Antibody Fv designs against an ArnR1-like winged helix-turn-helix protein

The site on this ArnR1-like winged helix-turn-helix domain-containing protein from Sulfolobaceae posed a problem of mixed chemistry: an exposed tryptophan lay among lysines, acids and amides, across helices, strands and loops. All structures and binding effects described here were computational predictions, not measurements.

Target (possibly a single domain): MTNYNLDPKSTELEVLEYLSVKGRDRAANISRATGLNNKTVWQSLQRLTETGMVVKDEFDVYSITESGKEAVAQLKSDKKMKMRYLAAKIARHVDEIDEDEIDTLEKLEKEIRKDT

Starting Fv: VH: EVQLQQSGPELVQPGASVKISCKTSGYGSNKYEIHWVKQSHGKSLEWIGGIVPLILYKSYKQSFKDKATLTVDKSSSTAYMELNSLTSEDSAVYYCATQRLLYWGQGTLVTVSA VL: DILLTQSPAILSVSPGERVSFSCRASQSVDMPLHWFQQRINGSPRLLIEYADDLVSGIPSRFSGSGSGTDFTLTINSVESEDIADYYCQQSFSHSQTFGSGTKLEIK

Here is the predicted structure of the unmutated complex.
């Protein structure tokens, strides 16, 4: 891993965004909250630690750093990256989506087409 | 690809201090998290602590918190471990390793003589 | 600290035999359990990450399994170059620990 440029498809970005809201949490809770499997969460946290975006304290709690907060802020300021990130995240949860949520997605897609 | 070169063997007196260096080379070498591991003769490995040079974050195993001090010089890609108040129990080979403990130095033998 | 107990302390096998190394944790360590080889006068060498991920460059005769508290490293056909000490290590806890080690000998 030579360059840490956050990609909307990156599970690292999903973990980092969770911690930007929660502030700090344990790996098991991150796995439950994000829906990512345990191994993926552990590997994501390892990579985020290596790049200085999170730190693990002596009680096994991970906290986002200022560098991590800056990365999330950059994601939020880039509409294309945010849209790709949200789409990838929604796609991972297709078994949890109900008809009202499907209707909402259809309306959004229609509105996006009007702007093209 | 990544290489870690440690400083040479140390023969020291009880009560003294020693500072071991670990120079990393290879692509991105100044960004690697560095861990330190102790191995007493004929015994298992003990994790001492680690340092993340980008943010200067340090972590220590509780039993080494008053024994070891980890530092880094990012400009030379060199990590250091200083061991203080040496006793015969501190005689061991000390390794540095990168994150994931993937790449290891060759080890530094520290001998504390009576 | 999480204690990692490896058994047996010494394994003696003939070339070509299948051998298994046991690592038991004093509490669940989830997935971050790793395996190392250390030959005489050598530095430790990472073999397996996260219980079962074979590290690039490690021969395919090595494999790992387990989760939680019970983990196994297997060599499906031992070669003479495999004479070494083998350690498990957990990075689940901030206070990382290594197992007691198992020495592999060739009869």
């Amino acid at each position: 891993m030579t360059n840490y440029n956050l990609d909307p498809k990156s599970t690292e970005l999903e973990v980092l965004e969770y911690l930007s809201v929660k502030g700090r949490d344990r790996a098991a809770n991150i796995s439950r909250a994000t829906g990512l499997n345990n191994k993926t969460v552990w590997q994501s946290l390892q990579r985020l630690t290596e790049t200085g975006m999170v730190v693990k304290d002596e009680f096994d709690v991970y906290s986002i750093t200022e560098s991590g907060k800056e990365a999330v802020a950059q994601l939020k300021s880039d509409k294309k990256m945010k849209m790709r990130y949200l789409a990838a995240k929604i796609a991972r949860h297709v078994d949890e989506i109900d008809e009202d949520e499907i209707d909402t997605l259809e309306k959004l897609e229609k509105e996006i087409r009007k702007d093209t | 690809e990544v290489q870690l070169q440690q400083s040479g063997p140390e023969l020291v007196q009880p009560g003294a201090s020693v500072k071991i260096s670990c120079k990393t080379s290879g692509y991105g070498s100044n960004k690697y998290e560095i861990h330190w591991v102790k191995q007493s003769h004929g015994k298992s490995l003990e994790w001492i602590g680690g340092i993340v040079p980008l943010i200067l974050y340090k972590s220590y195993k509780q039993s080494f918190k008053d024994k070891a001090t980890l530092t880094v010089d990012k400009s030379s890609s060199t990590a250091y471990m200083e061991l203080n108040s040496l006793t015969s129990e501190d005689s061991a080979v000390y390794y540095c390793a990168t994150q994931r403990l993937l790449y290891w130095g060759q080890g530094t033998l520290v001998t504390v003589s009576a | 600290d999480i204690l990692l107990t490896q058994s047996p302390a010494i394994l003696s096998v003939s070339p070509g035999e299948r051998v298994s190394f046991s690592c038991r944790a004093s509490q669940s360590v989830d997935m971050p359990l790793h395996w190392f080889q250390q030959r005489i006068n050598g530095s430790p060498r990472l073999l397996i990450e996260y219980a079962d991920d074979l590290v690039s460059g490690i021969p395919s005769r090595f494999s790992g399994s387990g989760s939680g508290t019970d983990f196994t490293l297997t060599i499906n056909s031992v070669e003479s170059e495999d004479i070494a000490d083998y350690y498990c290590q957990q990075s689940f806890s901030h206070s990382q620990t290594f197992g007691s080690g198992t020495k592999l000998e060739i009869k």

Numbering is sequential along each chain. Antibody residues are labelled heavy-chain or light-chain; their contact partners belong to the target.

Design 1. With light-chain F92->V, predicted binding strength shrank sharply. In CDR-L3, the phenylalanine had rested against target W42 while its backbone hydrogen-bonded to K56. The variant could not be placed reliably, suggesting that valine was too small to replace the ring.

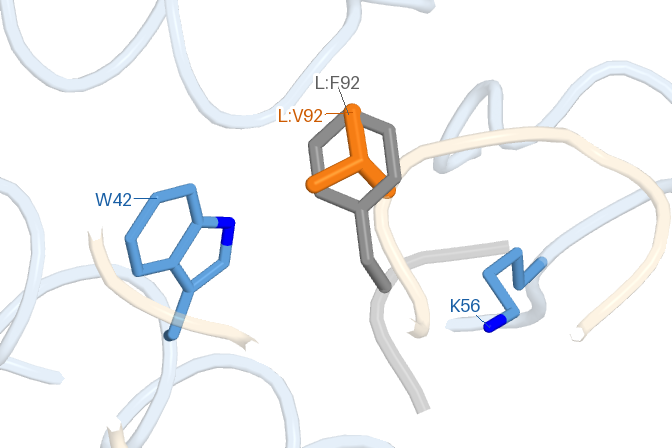
Light-chain F92->V beside target W42 and K56, with the old side chain gray, the new one orange and target residues blue. Each close-up shows one of several predicted models, with close polar atoms joined by dashes; a bond that most other predictions lack is treated as absent in the text.

Design 2. Heavy-chain Q99->R loosened the modelled hold on the target relative to the starting design. The CDR-H3 arginine kept glutamine's packing against target E50 and added a salt bridge to it. The contacts did not explain the loss.

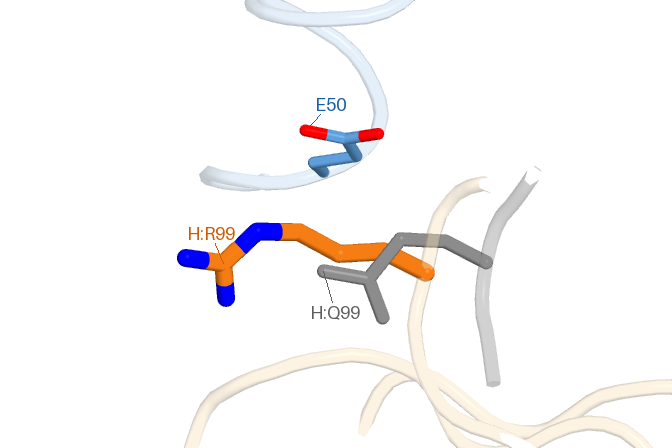
Heavy-chain Q99->R beside target E50.

Design 3. Light-chain H94->G severely impaired predicted binding. This CDR-L3 histidine had lain against target D57 and E58, with a backbone hydrogen bond to D60. Glycine gave no dependable binding geometry, probably because it offered no side chain to pack.

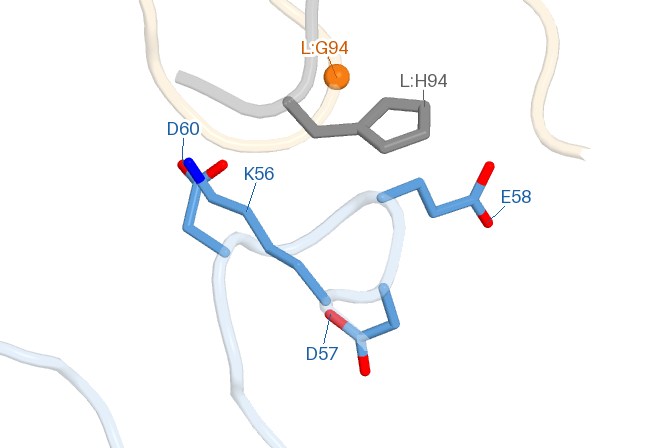
Light-chain H94->G, overlaid on the earlier pose, with target K56, D57, E58 and D60.

Design 4. Heavy-chain V52->H with light-chain Y50->E was, by prediction, much worse. The CDR-H2 valine had only grazed target T49, whereas the CDR-L2 tyrosine had covered W42 and Q43 and hydrogen-bonded to Q46. No convincing complex emerged, and either mutation could have been responsible.

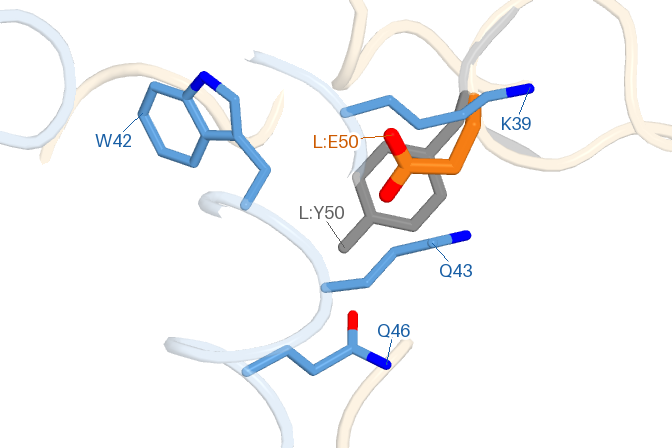
Light-chain Y50->E, overlaid on the earlier pose, with target K39, W42, Q43 and Q46.

Design 5. With light-chain Y50->L and S91->T, predicted binding strength persisted, and neither was retained. Leucine touched only target Q43, but light-chain E49 took over hydrogen bonding to Q46, perhaps compensating. Threonine preserved serine's backbone bond to K56.

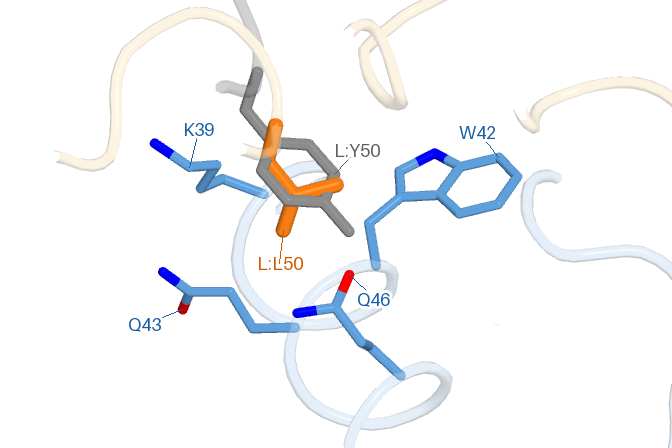
Light-chain Y50->L with target K39, W42, Q43 and Q46.

Design 6. Heavy-chain L54->M left the computed hold about as it was and was not kept. Leucine in CDR-H2 had brushed target T51 and G52, and methionine brushed E50 and T51. Such marginal contact apparently gave neither hydrophobic side chain an advantage.

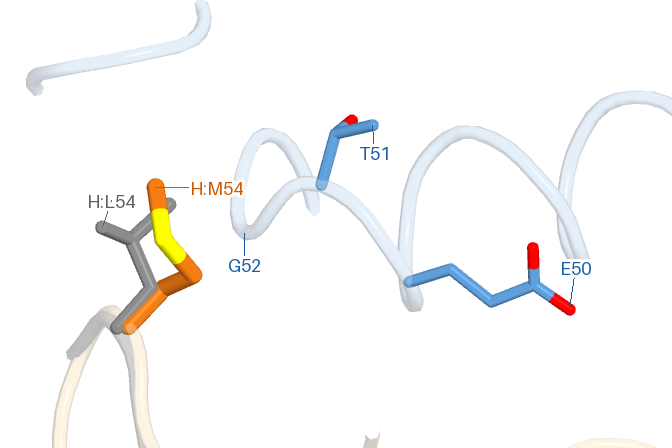
Heavy-chain L54->M near target E50, T51 and G52.

Design 7. Light-chain S91->G with S93->N greatly impaired modelled binding. The first serine had made a backbone hydrogen bond to target K56, and the second had skimmed K56 and D60. The variant's placement was uncertain; glycine may have made CDR-L3 too flexible, although asparagine could also have contributed.

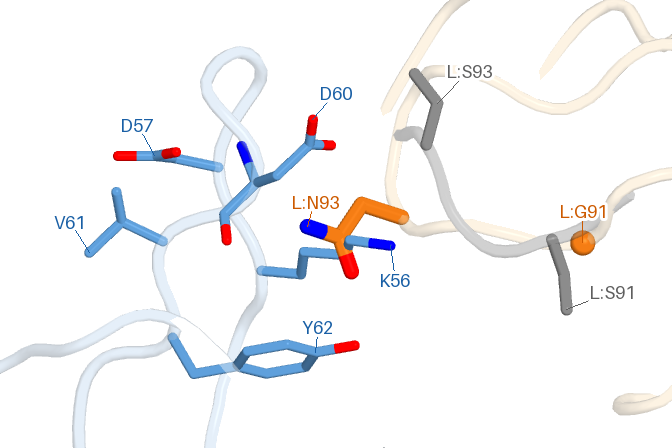
Light-chain S91->G and S93->N, overlaid on the earlier pose, with target K56, D57, D60, V61 and Y62.

Design 8. The predicted verdict on light-chain H94->E was far worse. No reliable complex formed. An acid facing target D57, E58 and D60 would be expected to meet repulsion, and glutamate, like glycine, lacked the ring that had packed there.

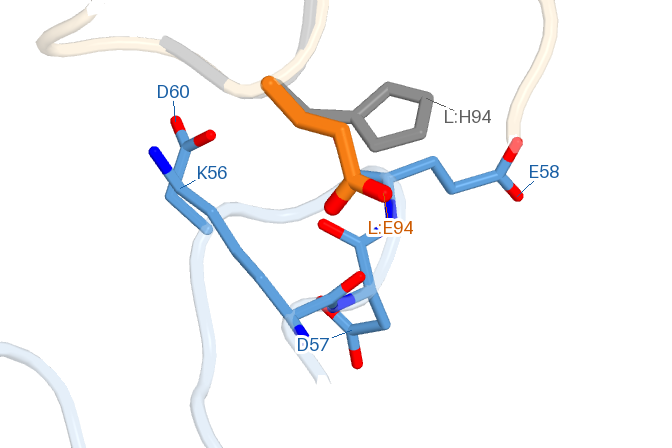
Light-chain H94->E, overlaid on the earlier pose, with target K56, D57, E58 and D60.

Design 9. With light-chain F92->V and S93->G, computed binding strength fell steeply. The ring against target W42 and the serine near K56 and D60 were both removed, and the orientation was unresolved. Valine alone had behaved similarly, so glycine provided no rescue.

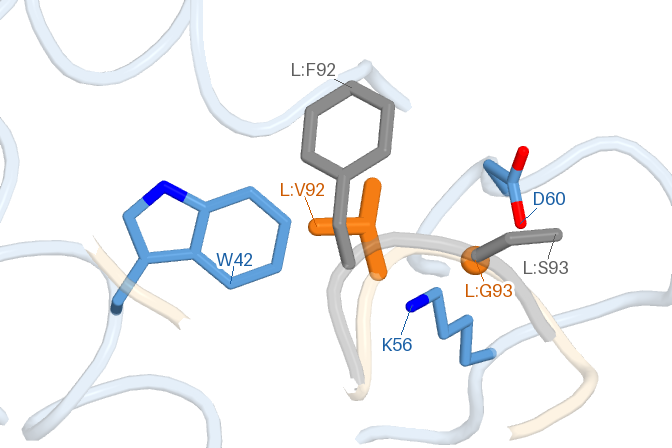
Light-chain F92->V and S93->G, overlaid on the earlier pose, with target W42, K56 and D60.

Design 10. Heavy-chain Q99->F with light-chain F92->Y tightened the predicted hold, and this became the best design so far. The new phenylalanine packed against target Y4 instead of E50, while tyrosine preserved the W42 packing and K56 backbone bond. Heavy-chain Y32 gained contact with target L6 and T51, and heavy-chain E33 formed a backbone-to-backbone hydrogen bond with E50. Broader heavy-chain engagement may have helped, but neither mutation was tested alone.

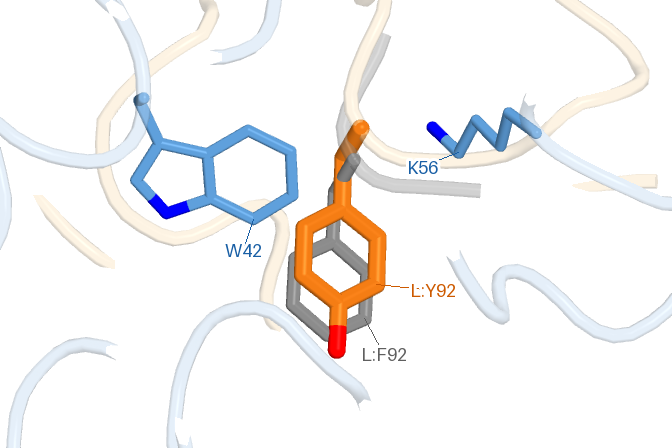
Light-chain F92->Y beside target W42 and K56.

Design 11. Heavy-chain Y27->L with light-chain D30->Q impaired predicted binding relative to design 10. In CDR-H1, leucine lost tyrosine's contact with target Y4. In CDR-L1, glutamine kept aspartate's hydrogen bond to W42 but lost the packing there and the bond to N38. Either change could have mattered.

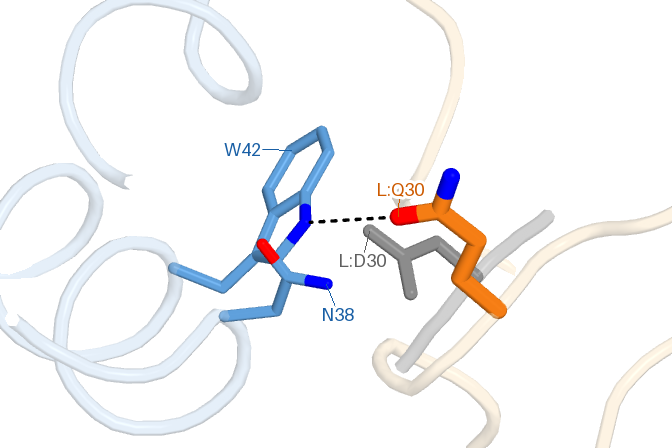
Light-chain D30->Q with target N38 and W42.

Design 12. Heavy-chain Y57->L with light-chain D52->N was, in the model, worse. Leucine in CDR-H2 still met target V55 but lacked tyrosine's hydrogen bond to the K56 backbone. In CDR-L2, a salt bridge with K39 became a neutral hydrogen bond. Light-chain Y50 also lost its bond to Q46, so diminished polar pairing was a plausible cause.

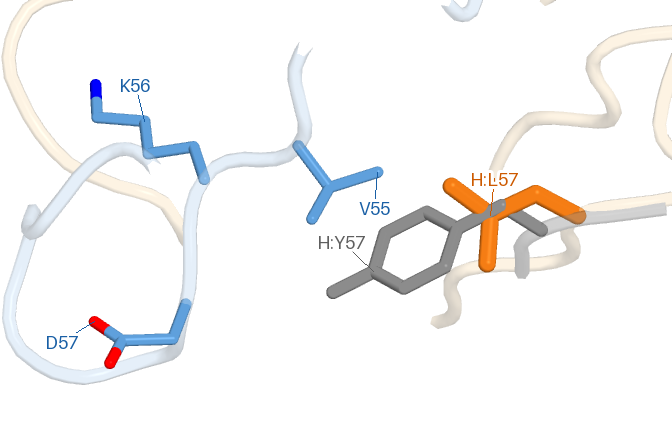
Heavy-chain Y57->L with target V55, K56 and D57.

Design 13. With heavy-chain Y32->V, predicted binding strength grew, and the mutation was carried forward. The CDR-H1 tyrosine had touched target L6, E50 and T51 and hydrogen-bonded to the N5 backbone; valine touched only E50. Heavy-chain R100 was no longer close to target R47, so relief of crowding or repulsion may have outweighed the lost contacts.

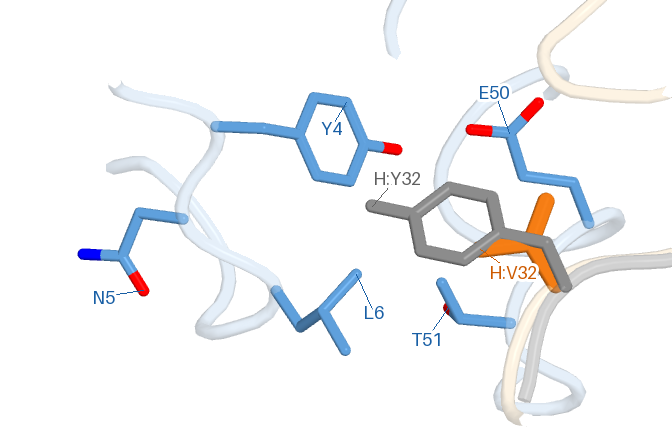
Heavy-chain Y32->V with target Y4, N5, L6, E50 and T51.

Design 14. Heavy-chain V32->T with R100->F left the modelled hold looser than in design 13. Threonine merely grazed target L6, E50 and T51. In CDR-H3, phenylalanine kept arginine's Q46 contact and added packing and a backbone bond to E50. However, heavy-chain E33 now lay near target E50, a like-charge approach that may have offset these gains.

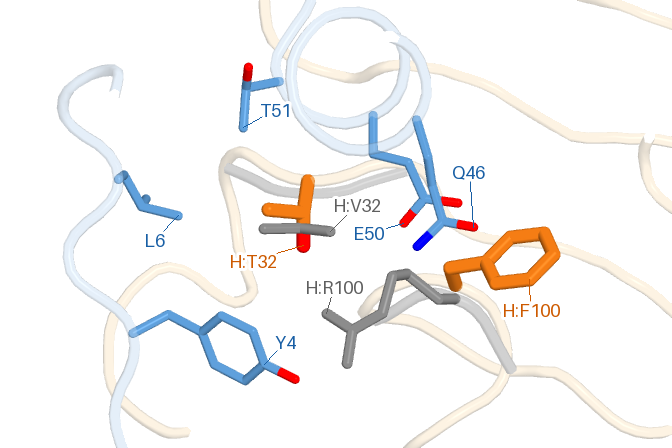
Heavy-chain V32->T and R100->F with target Y4, L6, Q46, E50 and T51.

Design 15. Heavy-chain L54->Y with light-chain P32->V improved predicted binding and became the best design so far. Tyrosine made no lasting target contact, while the CDR-L1 valine packed against W42 as proline had. Light-chain M31 gained contact with N38, but light-chain D30 and D53 lost packing against W42 and K39, respectively. CDR-L1 may have settled differently, although the contacts gave no clear explanation.

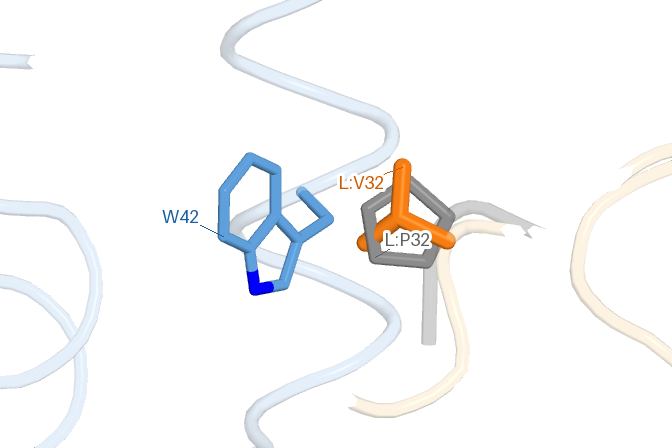
Light-chain P32->V beside target W42.

Design 16. Heavy-chain I55->V was, by prediction, neutral relative to design 15 and was not adopted. The shorter CDR-H2 side chain largely withdrew from target G52. Heavy-chain V52 gained packing against T51 and G52, possibly filling in.

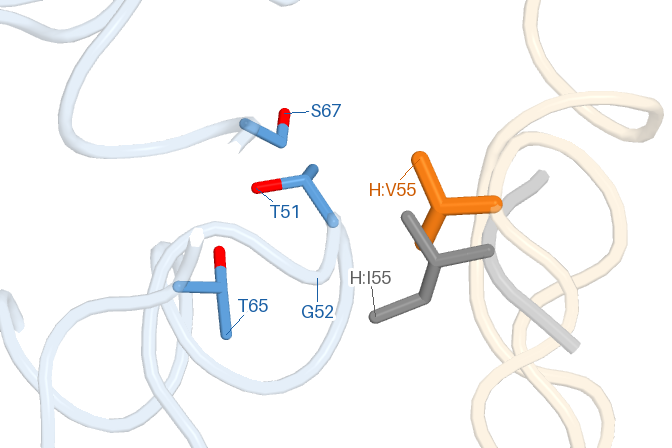
Heavy-chain I55->V with target T51, G52, T65 and S67.

Design 17. With heavy-chain E33->M, computed binding strength persisted, and the mutation was not kept. Methionine preserved both the packing and the backbone bond to target E50, suggesting that neither required an acid. Heavy-chain H35 gained a hydrogen bond to E50, but heavy-chain R100 again approached the like-charged target R47.

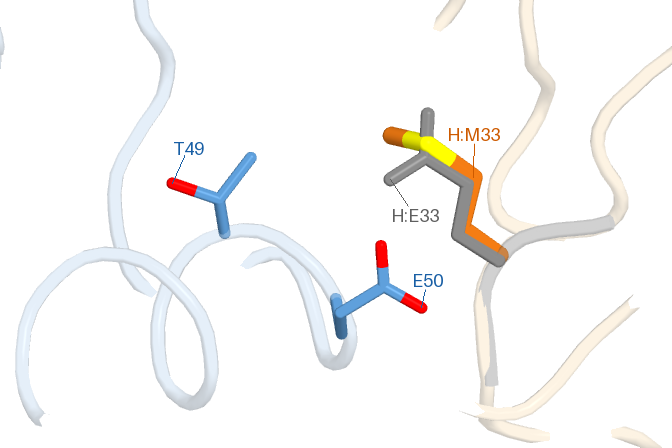
Heavy-chain E33->M with target T49 and E50.

Design 18. Light-chain Y50->N with Y92->L left the predicted hold far looser. Asparagine exchanged packing against target K39, W42 and Q43 for a hydrogen bond to Q46. Leucine kept the W42 contact and K56 backbone bond, but light-chain M31 lost touch with N38 and W42. Removing both rings around the tryptophan probably cost too much coverage.

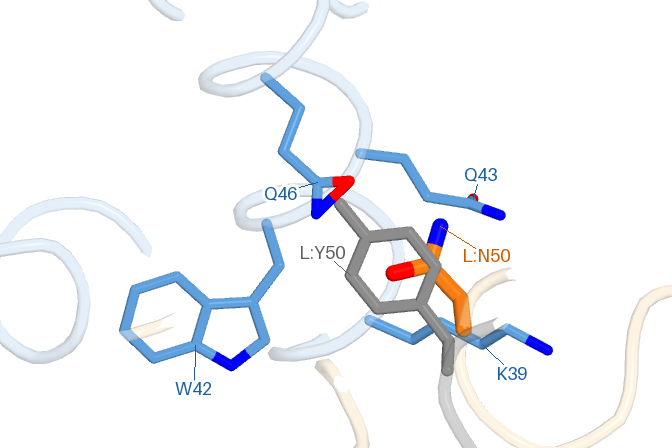
Light-chain Y50->N with target K39, W42, Q43 and Q46.

Design 15 was the best overall, carrying heavy-chain Y32->V, L54->Y and Q99->F and light-chain P32->V and F92->Y. It was predicted to bind far better than the starting Fv, with moderate confidence in the interface.

Final Fv: VH: EVQLQQSGPELVQPGASVKISCKTSGYGSNKVEIHWVKQSHGKSLEWIGGIVPYILYKSYKQSFKDKATLTVDKSSSTAYMELNSLTSEDSAVYYCATFRLLYWGQGTLVTVSA VL: DILLTQSPAILSVSPGERVSFSCRASQSVDMVLHWFQQRINGSPRLLIEYADDLVSGIPSRFSGSGSGTDFTLTINSVESEDIADYYCQQSYSHSQTFGSGTKLEIK

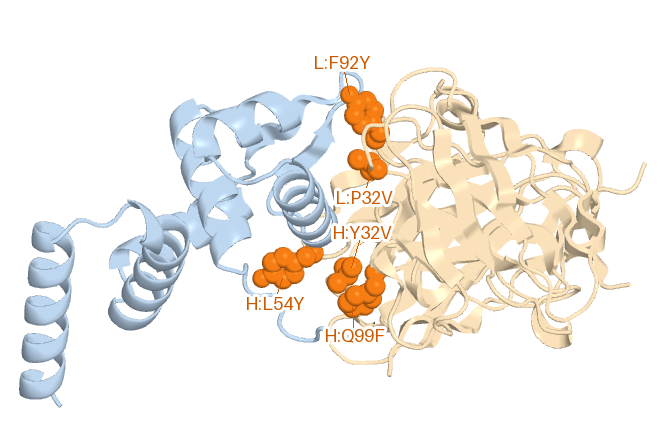
The final complex, with the target pale blue, the binder pale orange and side chains differing from the start as orange spheres.

The predictions favored surrounding target W42 with an aromatic residue at light-chain 92, supported by light-chain M31, V32 and Y50; leucine at 50 was tolerated alongside light-chain T91. They favored light-chain H94 against the acidic D57, E58 and D60 patch, with CDR-L3 backbone bonds to K56 and D60. The preferred design also paired light-chain D52 and D53 with target K39, light-chain D30 with N38, heavy-chain Y57 with V55, and heavy-chain R100 with Q46. Near target E50, compact, nonpolar heavy-chain V32 was favored over tyrosine, while heavy-chain 33 and 55 tolerated some variation.

The predictions argued against valine at light-chain 92, glycine or glutamate at light-chain 94, and arginine at heavy-chain 99 despite its salt bridge. Small or acidic polar residues at light-chain 50 and glycine at light-chain 91 were also suspect, although each was tested only with another mutation.